Q: A tryptophan, with its broad indole ring, sits on a helix in the binding site of our target, an SCP2 domain-containing protein from Alphaproteobacteria. The target reads: MGDAHAHAGAAAFEGRMDISGSGFWDLLVAAAADDADLCGKAAHARACAFAVRIDDAQHLLEFHRGVLARLEGKDLTGIRFSISGPRSEWEKVITGAIPYARAINVFHGRLRVEGDALSVLWMTPALWQLWRVSARLVGGIGHG

The starting minibinder reads: MFEKLEKIINQLEDYPDLRFFLLYTLRKVEKQYKQGLESVSKITYEELKKLIKKPIKEFKQDQKNQ

Structure prediction before any mutation:
Amino acid sequence: MGDAHAHAGAAAFEGRMDISGSGFWDLLVAAAADDADLCGKAAHARACAFAVRIDDAQHLLEFHRGVLARLEGKDLTGIRFSISGPRSEWEKVITGAIPYARAINVFHGRLRVEGDALSVLWMTPALWQLWRVSARLVGGIGHG
Amino acid sequence: MFEKLEKIINQLEDYPDLRFFLLYTLRKVEKQYKQGLESVSKITYEELKKLIKKPIKEFKQDQKNQ
């Protein structure tokens, strides 16, 4: 596991794997709809909206009755929790290079989970599966 | 009820990342519970125990499936 040199070069390759872009998150939402395990883990009667923050970029998402969807713009009053951190840590989670649990470990990880603690617990199994879906999505792009 | 749950989480000796996340999150639930927040103040011990044990079970299963 190289440190500064190796991760800088890989992270700079843009265009197809821009996890800060809305296009990636649209693809992830579509992939999530096809994952039965995720749909089952997210099958709550109540909607649960959350924010993914990658450096200065923000993506608002909502699980409702097993379906992941993007929220347009202004609905911050409904956000139950956020997951925030640097792009480099998010890339590791989204590609499956590290487990989500490692990234949100308050002592060692670089992602911070803030907000309604009960909603965080409710959504943890679905979030775990979502990042497995993202790893499959990323592994399929360009490797077909 | 929180002390019993901390004991359960602390038995995760082989999964320290999950243990620290769950402990930290449980302490936030406890704080919110003691503050009387409506979303948390009516949760029962059995409900909270289920919420904590489900991620543990799934994390362990993921490690076995490689």

How do they meet?

A: The binder's second and third helices, and the loop between them, lie against target helices and loops. That tryptophan, target Trp128, meets binder Phe59. All structures and binding effects here are computed, with no binder made or assayed. Each variant is compared with the template, the best design so far.

Q: What does p.Leu18Phe + p.Tyr24Leu + p.Leu48Ile + p.Glu58Asp do?

A: Binder Tyr24 rests on target Val106 and binder Glu58 forms a salt bridge with target Lys41, while both leucines are marginal. Predicted affinity is lower. No reliable pose emerges, so the cause is unresolved.

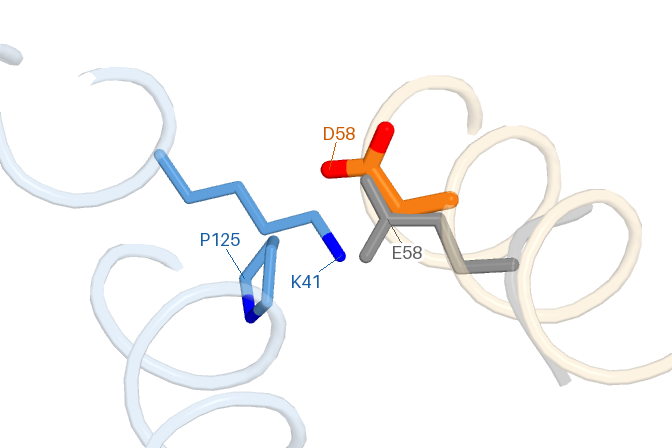
The site of p.Glu58Asp near target Lys41 and Pro125, with the old side chain gray, the new one orange and target residues blue. The close-ups each come from a single predicted structure, whose polar contacts are dashed; a bond that most other predictions lack is treated as absent in the text.

Q: And p.Asp17Asn + p.Leu22Tyr?

A: Binder Asp17 touches target Ala101 and Arg102 and hydrogen-bonds to Asn105; binder Leu22 grazes target Leu121. Predicted binding is essentially unchanged. The asparagine keeps the hydrogen bond and the tyrosine reaches target Leu121 and Trp128, but losses elsewhere may offset that.

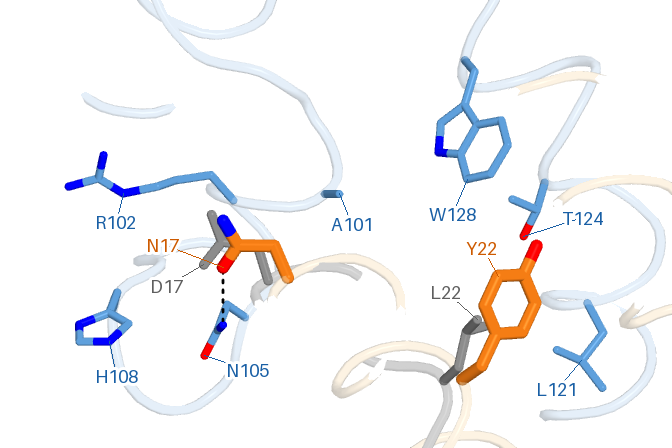
Mutations p.Asp17Asn + p.Leu22Tyr with target Arg102, Asn105 and Trp128.

Q: What about p.Phe21Ile?

A: Binder Phe21, in the second helix, lies against target Ile104 and Val120. Predicted binding is weaker. Isoleucine trades Val120 for Ala101, and binder Asp17 loses its hydrogen bond. Branching next to the backbone may fit poorly here.

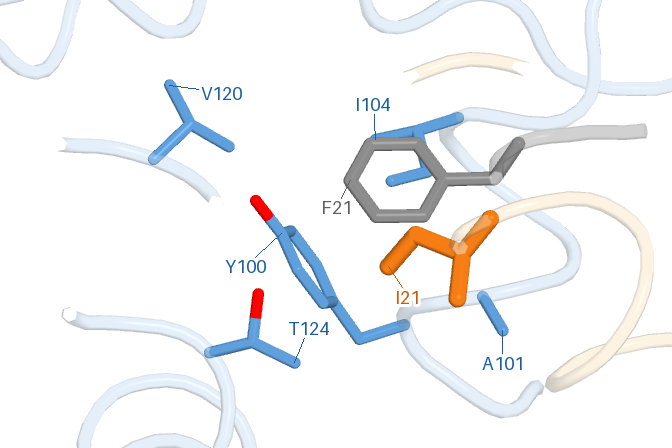
Mutation p.Phe21Ile with target Ala101, Ile104 and Val120.

Q: How does p.Phe20Tyr + p.Val29Ile + p.Ser41Ala + p.Asp62Gly fare?

A: Binder Phe20 contacts target Asn105 and Phe107, and binder Val29 contacts target Ala117. The serine has no steady partner, and the aspartate skims target Trp128 and Arg132. Predicted affinity is much lower, without a dependable pose to explain it.

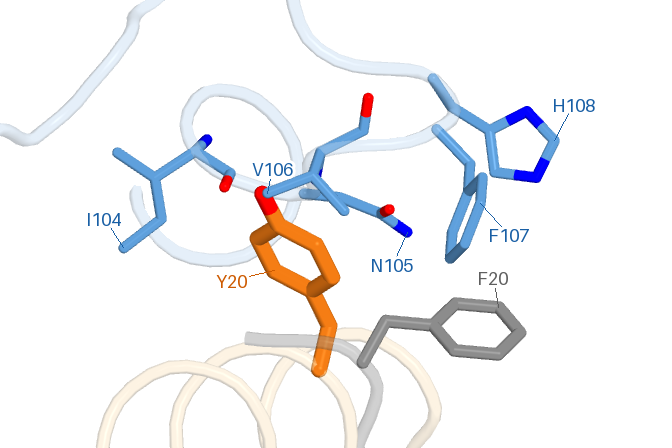
Mutation p.Phe20Tyr overlaid on the template's pose, near target Asn105 and Phe107.

Q: And p.Lys28Glu + p.Val29Ala + p.Ile43Glu + p.Asp62Gly?

A: Besides binder Val29 and Asp62, this replaces Lys28, which brushes target Val113, Glu114 and Ala117, and loop residue Ile43, which covers target Leu118. The result is far weaker predicted binding. The pose is uncertain, though placing acids beside a glutamate and a leucine could be costly.

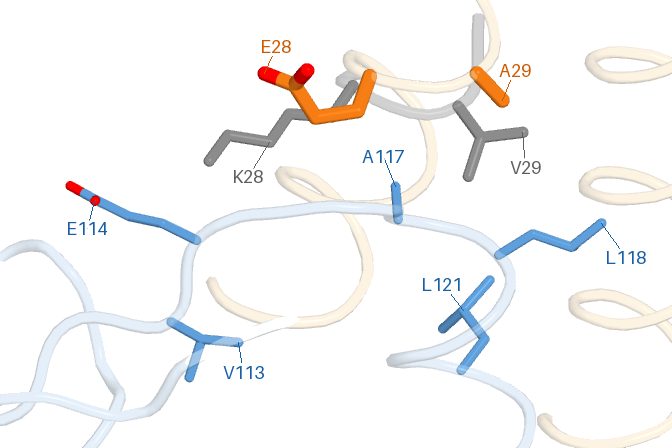
Mutations p.Lys28Glu + p.Val29Ala overlaid on the template's pose, near target Glu114 and Ala117.

Q: What happens with p.Val40Ile?

A: Val40, in the binder's loop, also leans on target Leu118. Predicted affinity stays level. Isoleucine keeps the same partner, so its extra carbon apparently adds little.

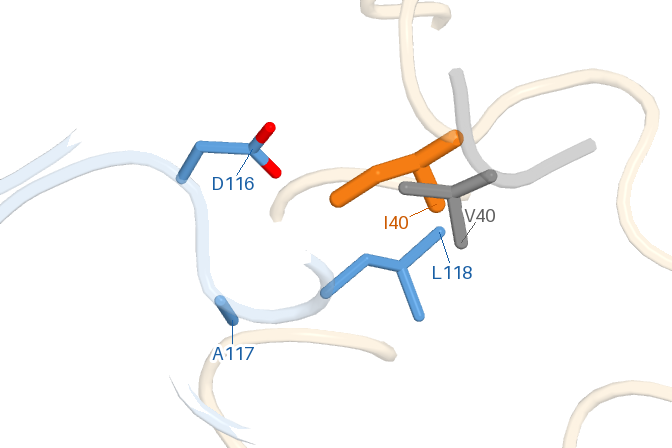
Mutation p.Val40Ile beside target Leu118.

Q: What about p.Phe20Gly?

A: This removes the ring lying on target Asn105 and Phe107. Predicted binding is much stronger, and this becomes the template. Binder Gly20 makes a backbone-to-backbone hydrogen bond with target Val106, while binder Arg19 reaches target Phe107 and binder Phe21 reaches target Tyr100. Having no side chain probably lets the helix settle closer to this target loop.

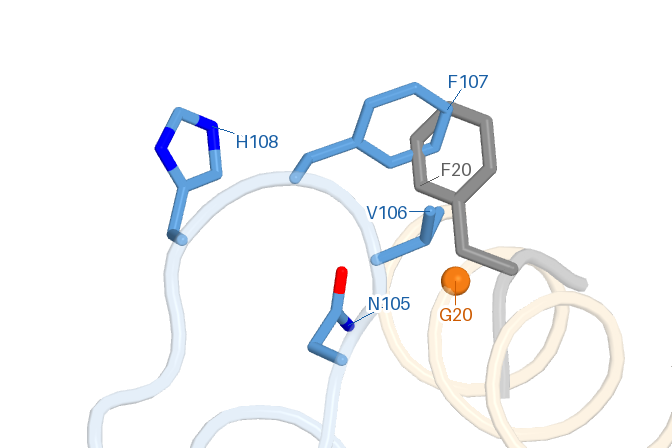
Mutation p.Phe20Gly with target Asn105, Val106 and Phe107.

Q: How about p.Phe21Leu + p.Tyr24Asn + p.Arg27Glu + p.Lys28Ala?

A: Binder Phe21 now sits among target Tyr100, Ala101, Ile104, Thr124 and Trp128. Binder Tyr24 spans target Ile104 to Val106, Arg112 and Val113; both it and binder Lys28 hydrogen-bond to the target's Val113 backbone. Binder Arg27 grazes target Val106. Predicted affinity is far lower. Leucine keeps its predecessor's partners, and asparagine bonds to the target's Ile104 backbone, but the tyrosine's packing and the bonds to target Val113 and Val106 disappear, plausibly loosening the helix.

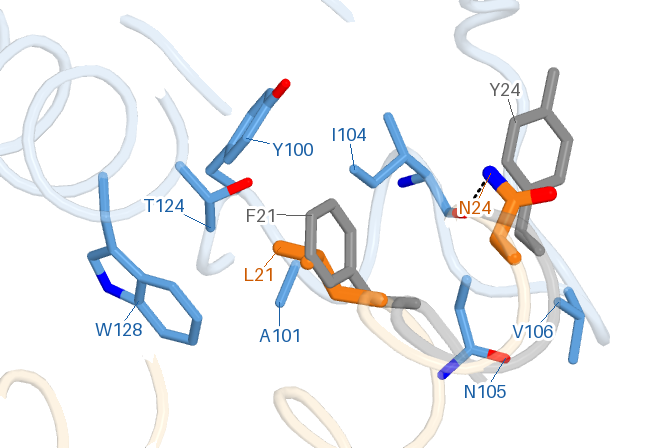
Mutations p.Phe21Leu + p.Tyr24Asn with target Tyr100, Ile104 and Val106.

Q: And p.Phe21Leu alone?

A: It replaces the same ring between target Tyr100 and Trp128. Predicted binding holds steady. Leucine retains most of the packing, suggesting that aromaticity is optional here and that the previous loss involves the other mutations.

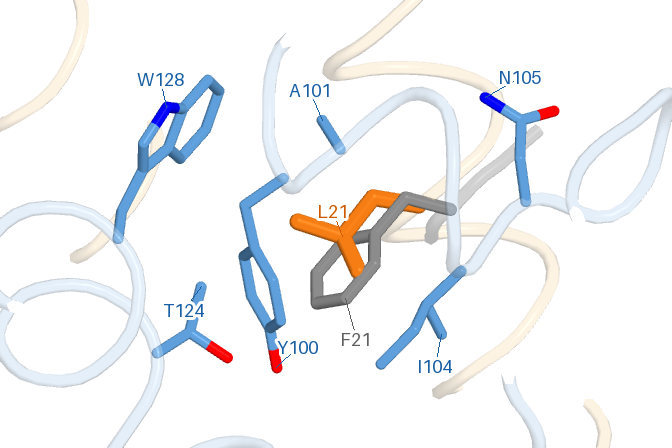
Mutation p.Phe21Leu with target Tyr100, Ile104 and Trp128.

Q: What does p.Phe59Leu do?

A: Phe59, in the binder's third helix, rests on target Trp128. There is little change in predicted affinity. Leucine covers the indole too, so a nonpolar surface seems sufficient.

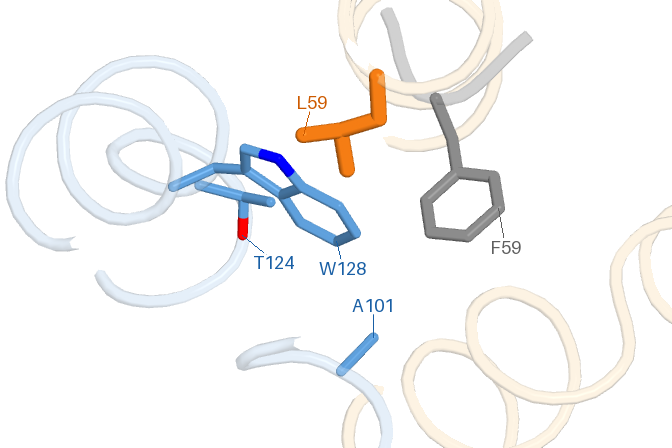
Mutation p.Phe59Leu beside target Trp128.

Q: And p.Phe21Ala + p.Tyr24Gly + p.Arg27Tyr + p.Lys28Tyr?

A: These replace the binder residues stretching from target Tyr100 across Val106 to Val113. Predicted binding is far weaker. The new tyrosines reach target Val106 and Glu114, Gly115 and Ala117, but alanine and glycine surrender most of the original rings' contacts, probably leaving the central interface underfilled.

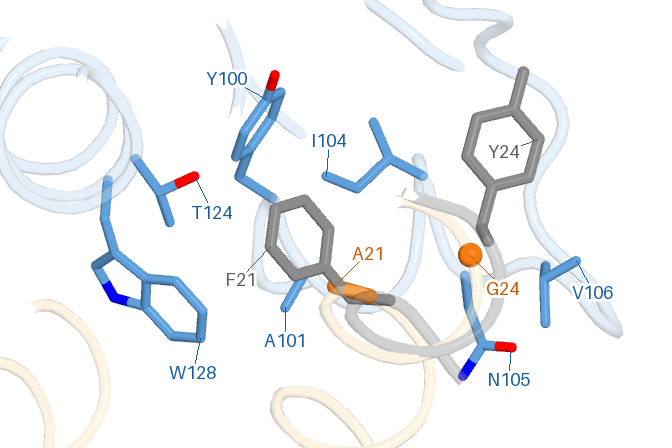
Mutations p.Phe21Ala + p.Tyr24Gly with target Ala101, Ile104 and Val106.

Q: What about p.Asp17Gln + p.Phe21Ile?

A: Alongside binder Phe21's packing, Asp17 has a salt bridge to target Arg102 and a backbone hydrogen bond with Asn105. The pair gives much lower predicted affinity. Neutral glutamine makes neither bond, isoleucine holds only target Ala101 and Ile104, and binder Gly20 loses its hydrogen bond. Both mutations may contribute.

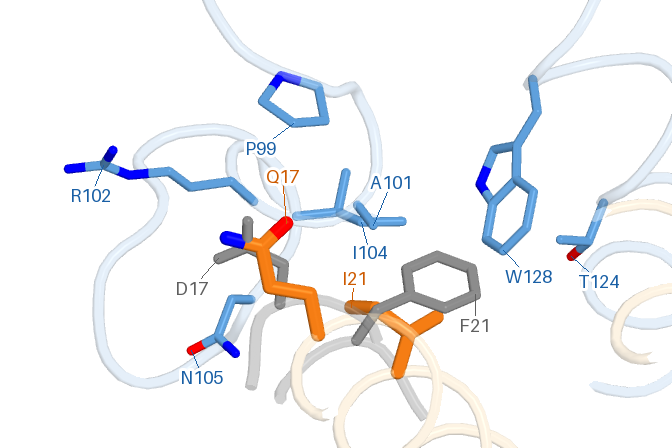
Mutations p.Asp17Gln + p.Phe21Ile with target Ala101, Arg102 and Ile104.

Q: How does p.Phe21His + p.Gln32Asn fare?

A: Binder Phe21 offers only nonpolar packing around target Ile104, while binder Gln32 hydrogen-bonds to the target backbone at Gly115 and Ala117. Predicted affinity is higher, and both mutations join the template. Asparagine keeps those bonds. Histidine still touches target Tyr100, Ala101 and Ile104 and adds a hydrogen bond to the Ile104 backbone. That bond may explain the gain, though neither mutation is assessed alone.

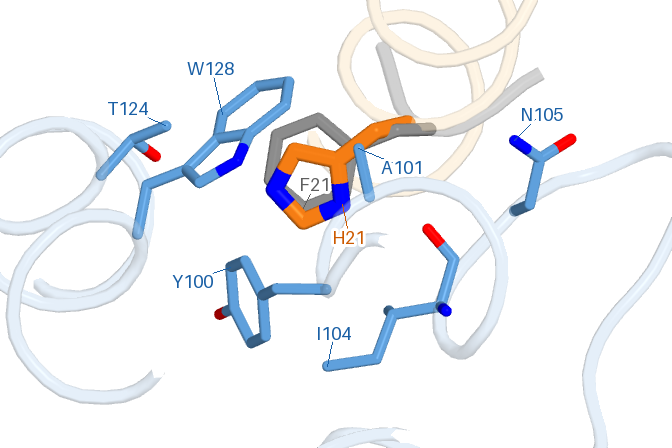
Mutation p.Phe21His with target Tyr100, Ala101 and Ile104.

Q: And p.Val29Ile + p.Leu51Ala + p.Glu58Asp + p.Phe59Tyr?

A: In order, the old residues contact target Ala117 and Leu118; Leu118, Leu121 and Trp122; Pro125; and Trp128. Predicted binding is stronger, so all four carry forward. Isoleucine extends to target Leu121, alanine gives up Leu118, and the others keep their partners. Growing one side chain while trimming another may improve the fit on this nonpolar patch, but the credit cannot be divided.

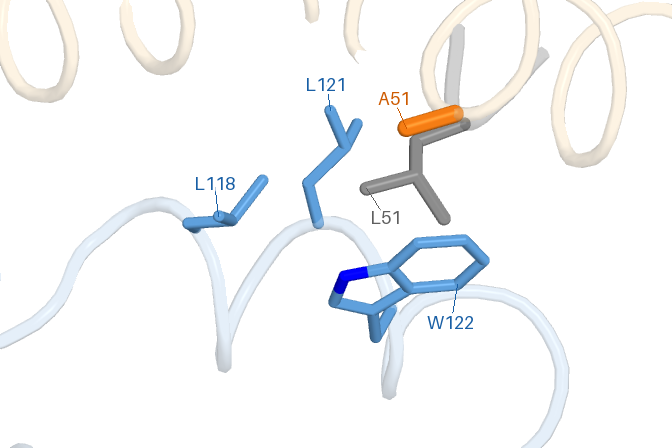
Mutation p.Leu51Ala with target Leu118, Leu121 and Trp122.

Q: What about p.Thr25Leu?

A: Binder Thr25 sits against target Leu121. Predicted affinity is about the same. Leucine also reaches target Val120, without evident benefit.

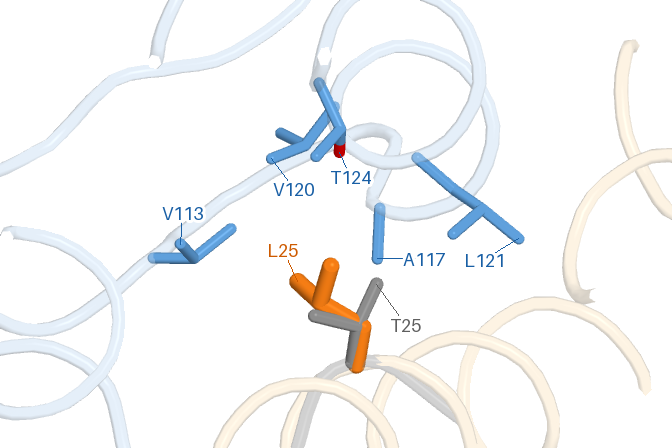
Mutation p.Thr25Leu with target Val120 and Leu121.

Q: And p.Ile52Leu + p.Lys54Phe?

A: Binder Ile52 only brushes target Leu121, and binder Lys54 has no lasting partner. Much weaker binding is predicted. Leucine settles on target Leu121 and phenylalanine on Lys41, His44, Trp122 and Pro125, yet binder Gly20 and His21 lose their hydrogen bonds. New packing by the third helix may pull the second out of position.

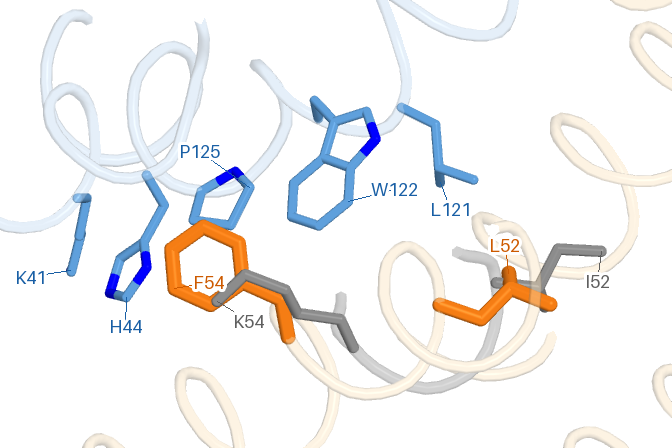
Mutations p.Ile52Leu + p.Lys54Phe with target His44, Leu121, Trp122 and Pro125.

Q: How about p.Asp17Ser + p.His21Tyr + p.Asn32Gln + p.Leu37Phe?

A: The first three old residues bond to target Arg102 and Asn105, Ile104, and Gly115 and Ala117, respectively; binder Leu37 touches target Asp116. Predicted affinity is much lower. Glutamine preserves its bonds, but serine and phenylalanine find no steady partners, and tyrosine bonds to target Thr124 instead. Binder Gly20's bond also goes, suggesting a weakened hold on the target loop.

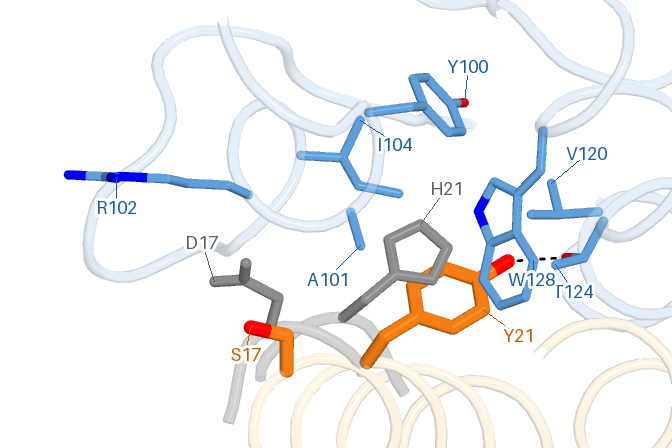
Mutations p.Asp17Ser + p.His21Tyr with target Arg102, Ile104 and Thr124.

Q: What does p.Asp58Met do?

A: Binder Asp58 lies against target Pro125. Predicted binding barely moves. Methionine keeps that contact and adds target Lys41, so a charge seems unnecessary here.

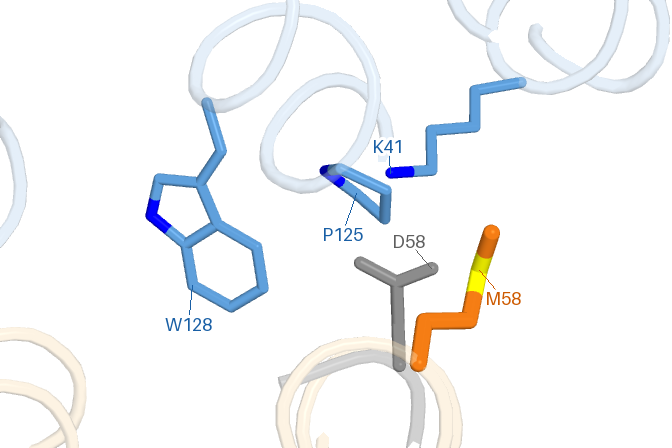
Mutation p.Asp58Met with target Lys41 and Pro125.

Q: And p.Asp17Leu + p.Gly20Asn + p.His21Val + p.Ile29Val?

A: The old residues supply the bonds to target Arg102, Asn105, Val106 and Ile104, plus packing on Ala117, Leu118 and Leu121. Predicted binding is far weaker. No trustworthy pose remains, though losing polar partners and crowding the glycine's position are plausible causes.

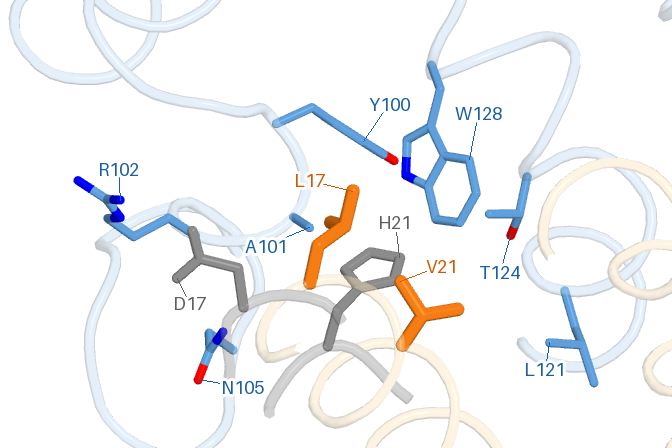
Mutations p.Asp17Leu + p.His21Val overlaid on the template's pose, near target Tyr100, Arg102 and Asn105.

Q: Which design is best overall?

A: The template carrying p.Phe20Gly + p.Phe21His + p.Val29Ile + p.Gln32Asn + p.Leu51Ala + p.Glu58Asp + p.Phe59Tyr, with a confidently modelled interface and much higher predicted affinity than the start: MFEKLEKIINQLEDYPDLRGHLLYTLRKIEKNYKQGLESVSKITYEELKKAIKKPIKDYKQDQKNQ

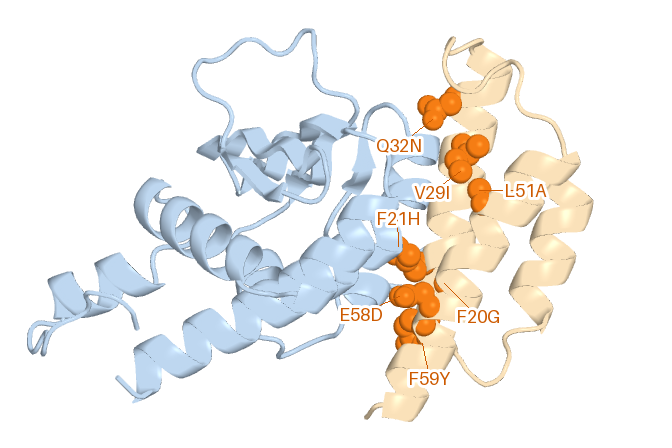
The final complex, target pale blue and binder pale orange, with side chains that differ from the start as orange spheres.

Q: What does this target want from a binder?

A: The predictions favor a helix held close to the target loop around Val106. On the binder, glycine at 20 has the clearest support. Around it, the favored arrangement has Asp17 pairing with target Arg102, His21 packing and bonding at target Ile104, and Tyr24, Lys28 and Asn32 hydrogen-bonding to the target backbone between Val113 and Ala117. Nonpolar side chains at binder 29, 40, 43 and 51 cover the patch around target Leu118 and Leu121, and an aromatic or leucine at binder 59 covers target Trp128. Binder positions 25 and 58 tolerate change.

The predictions disfavor bulk at binder 20 and isoleucine at 21. With less certainty, because the mutations come in groups, they also disfavor shrinking binder Tyr24 or adding third-helix contacts at the expense of the hydrogen bonds to the target loop.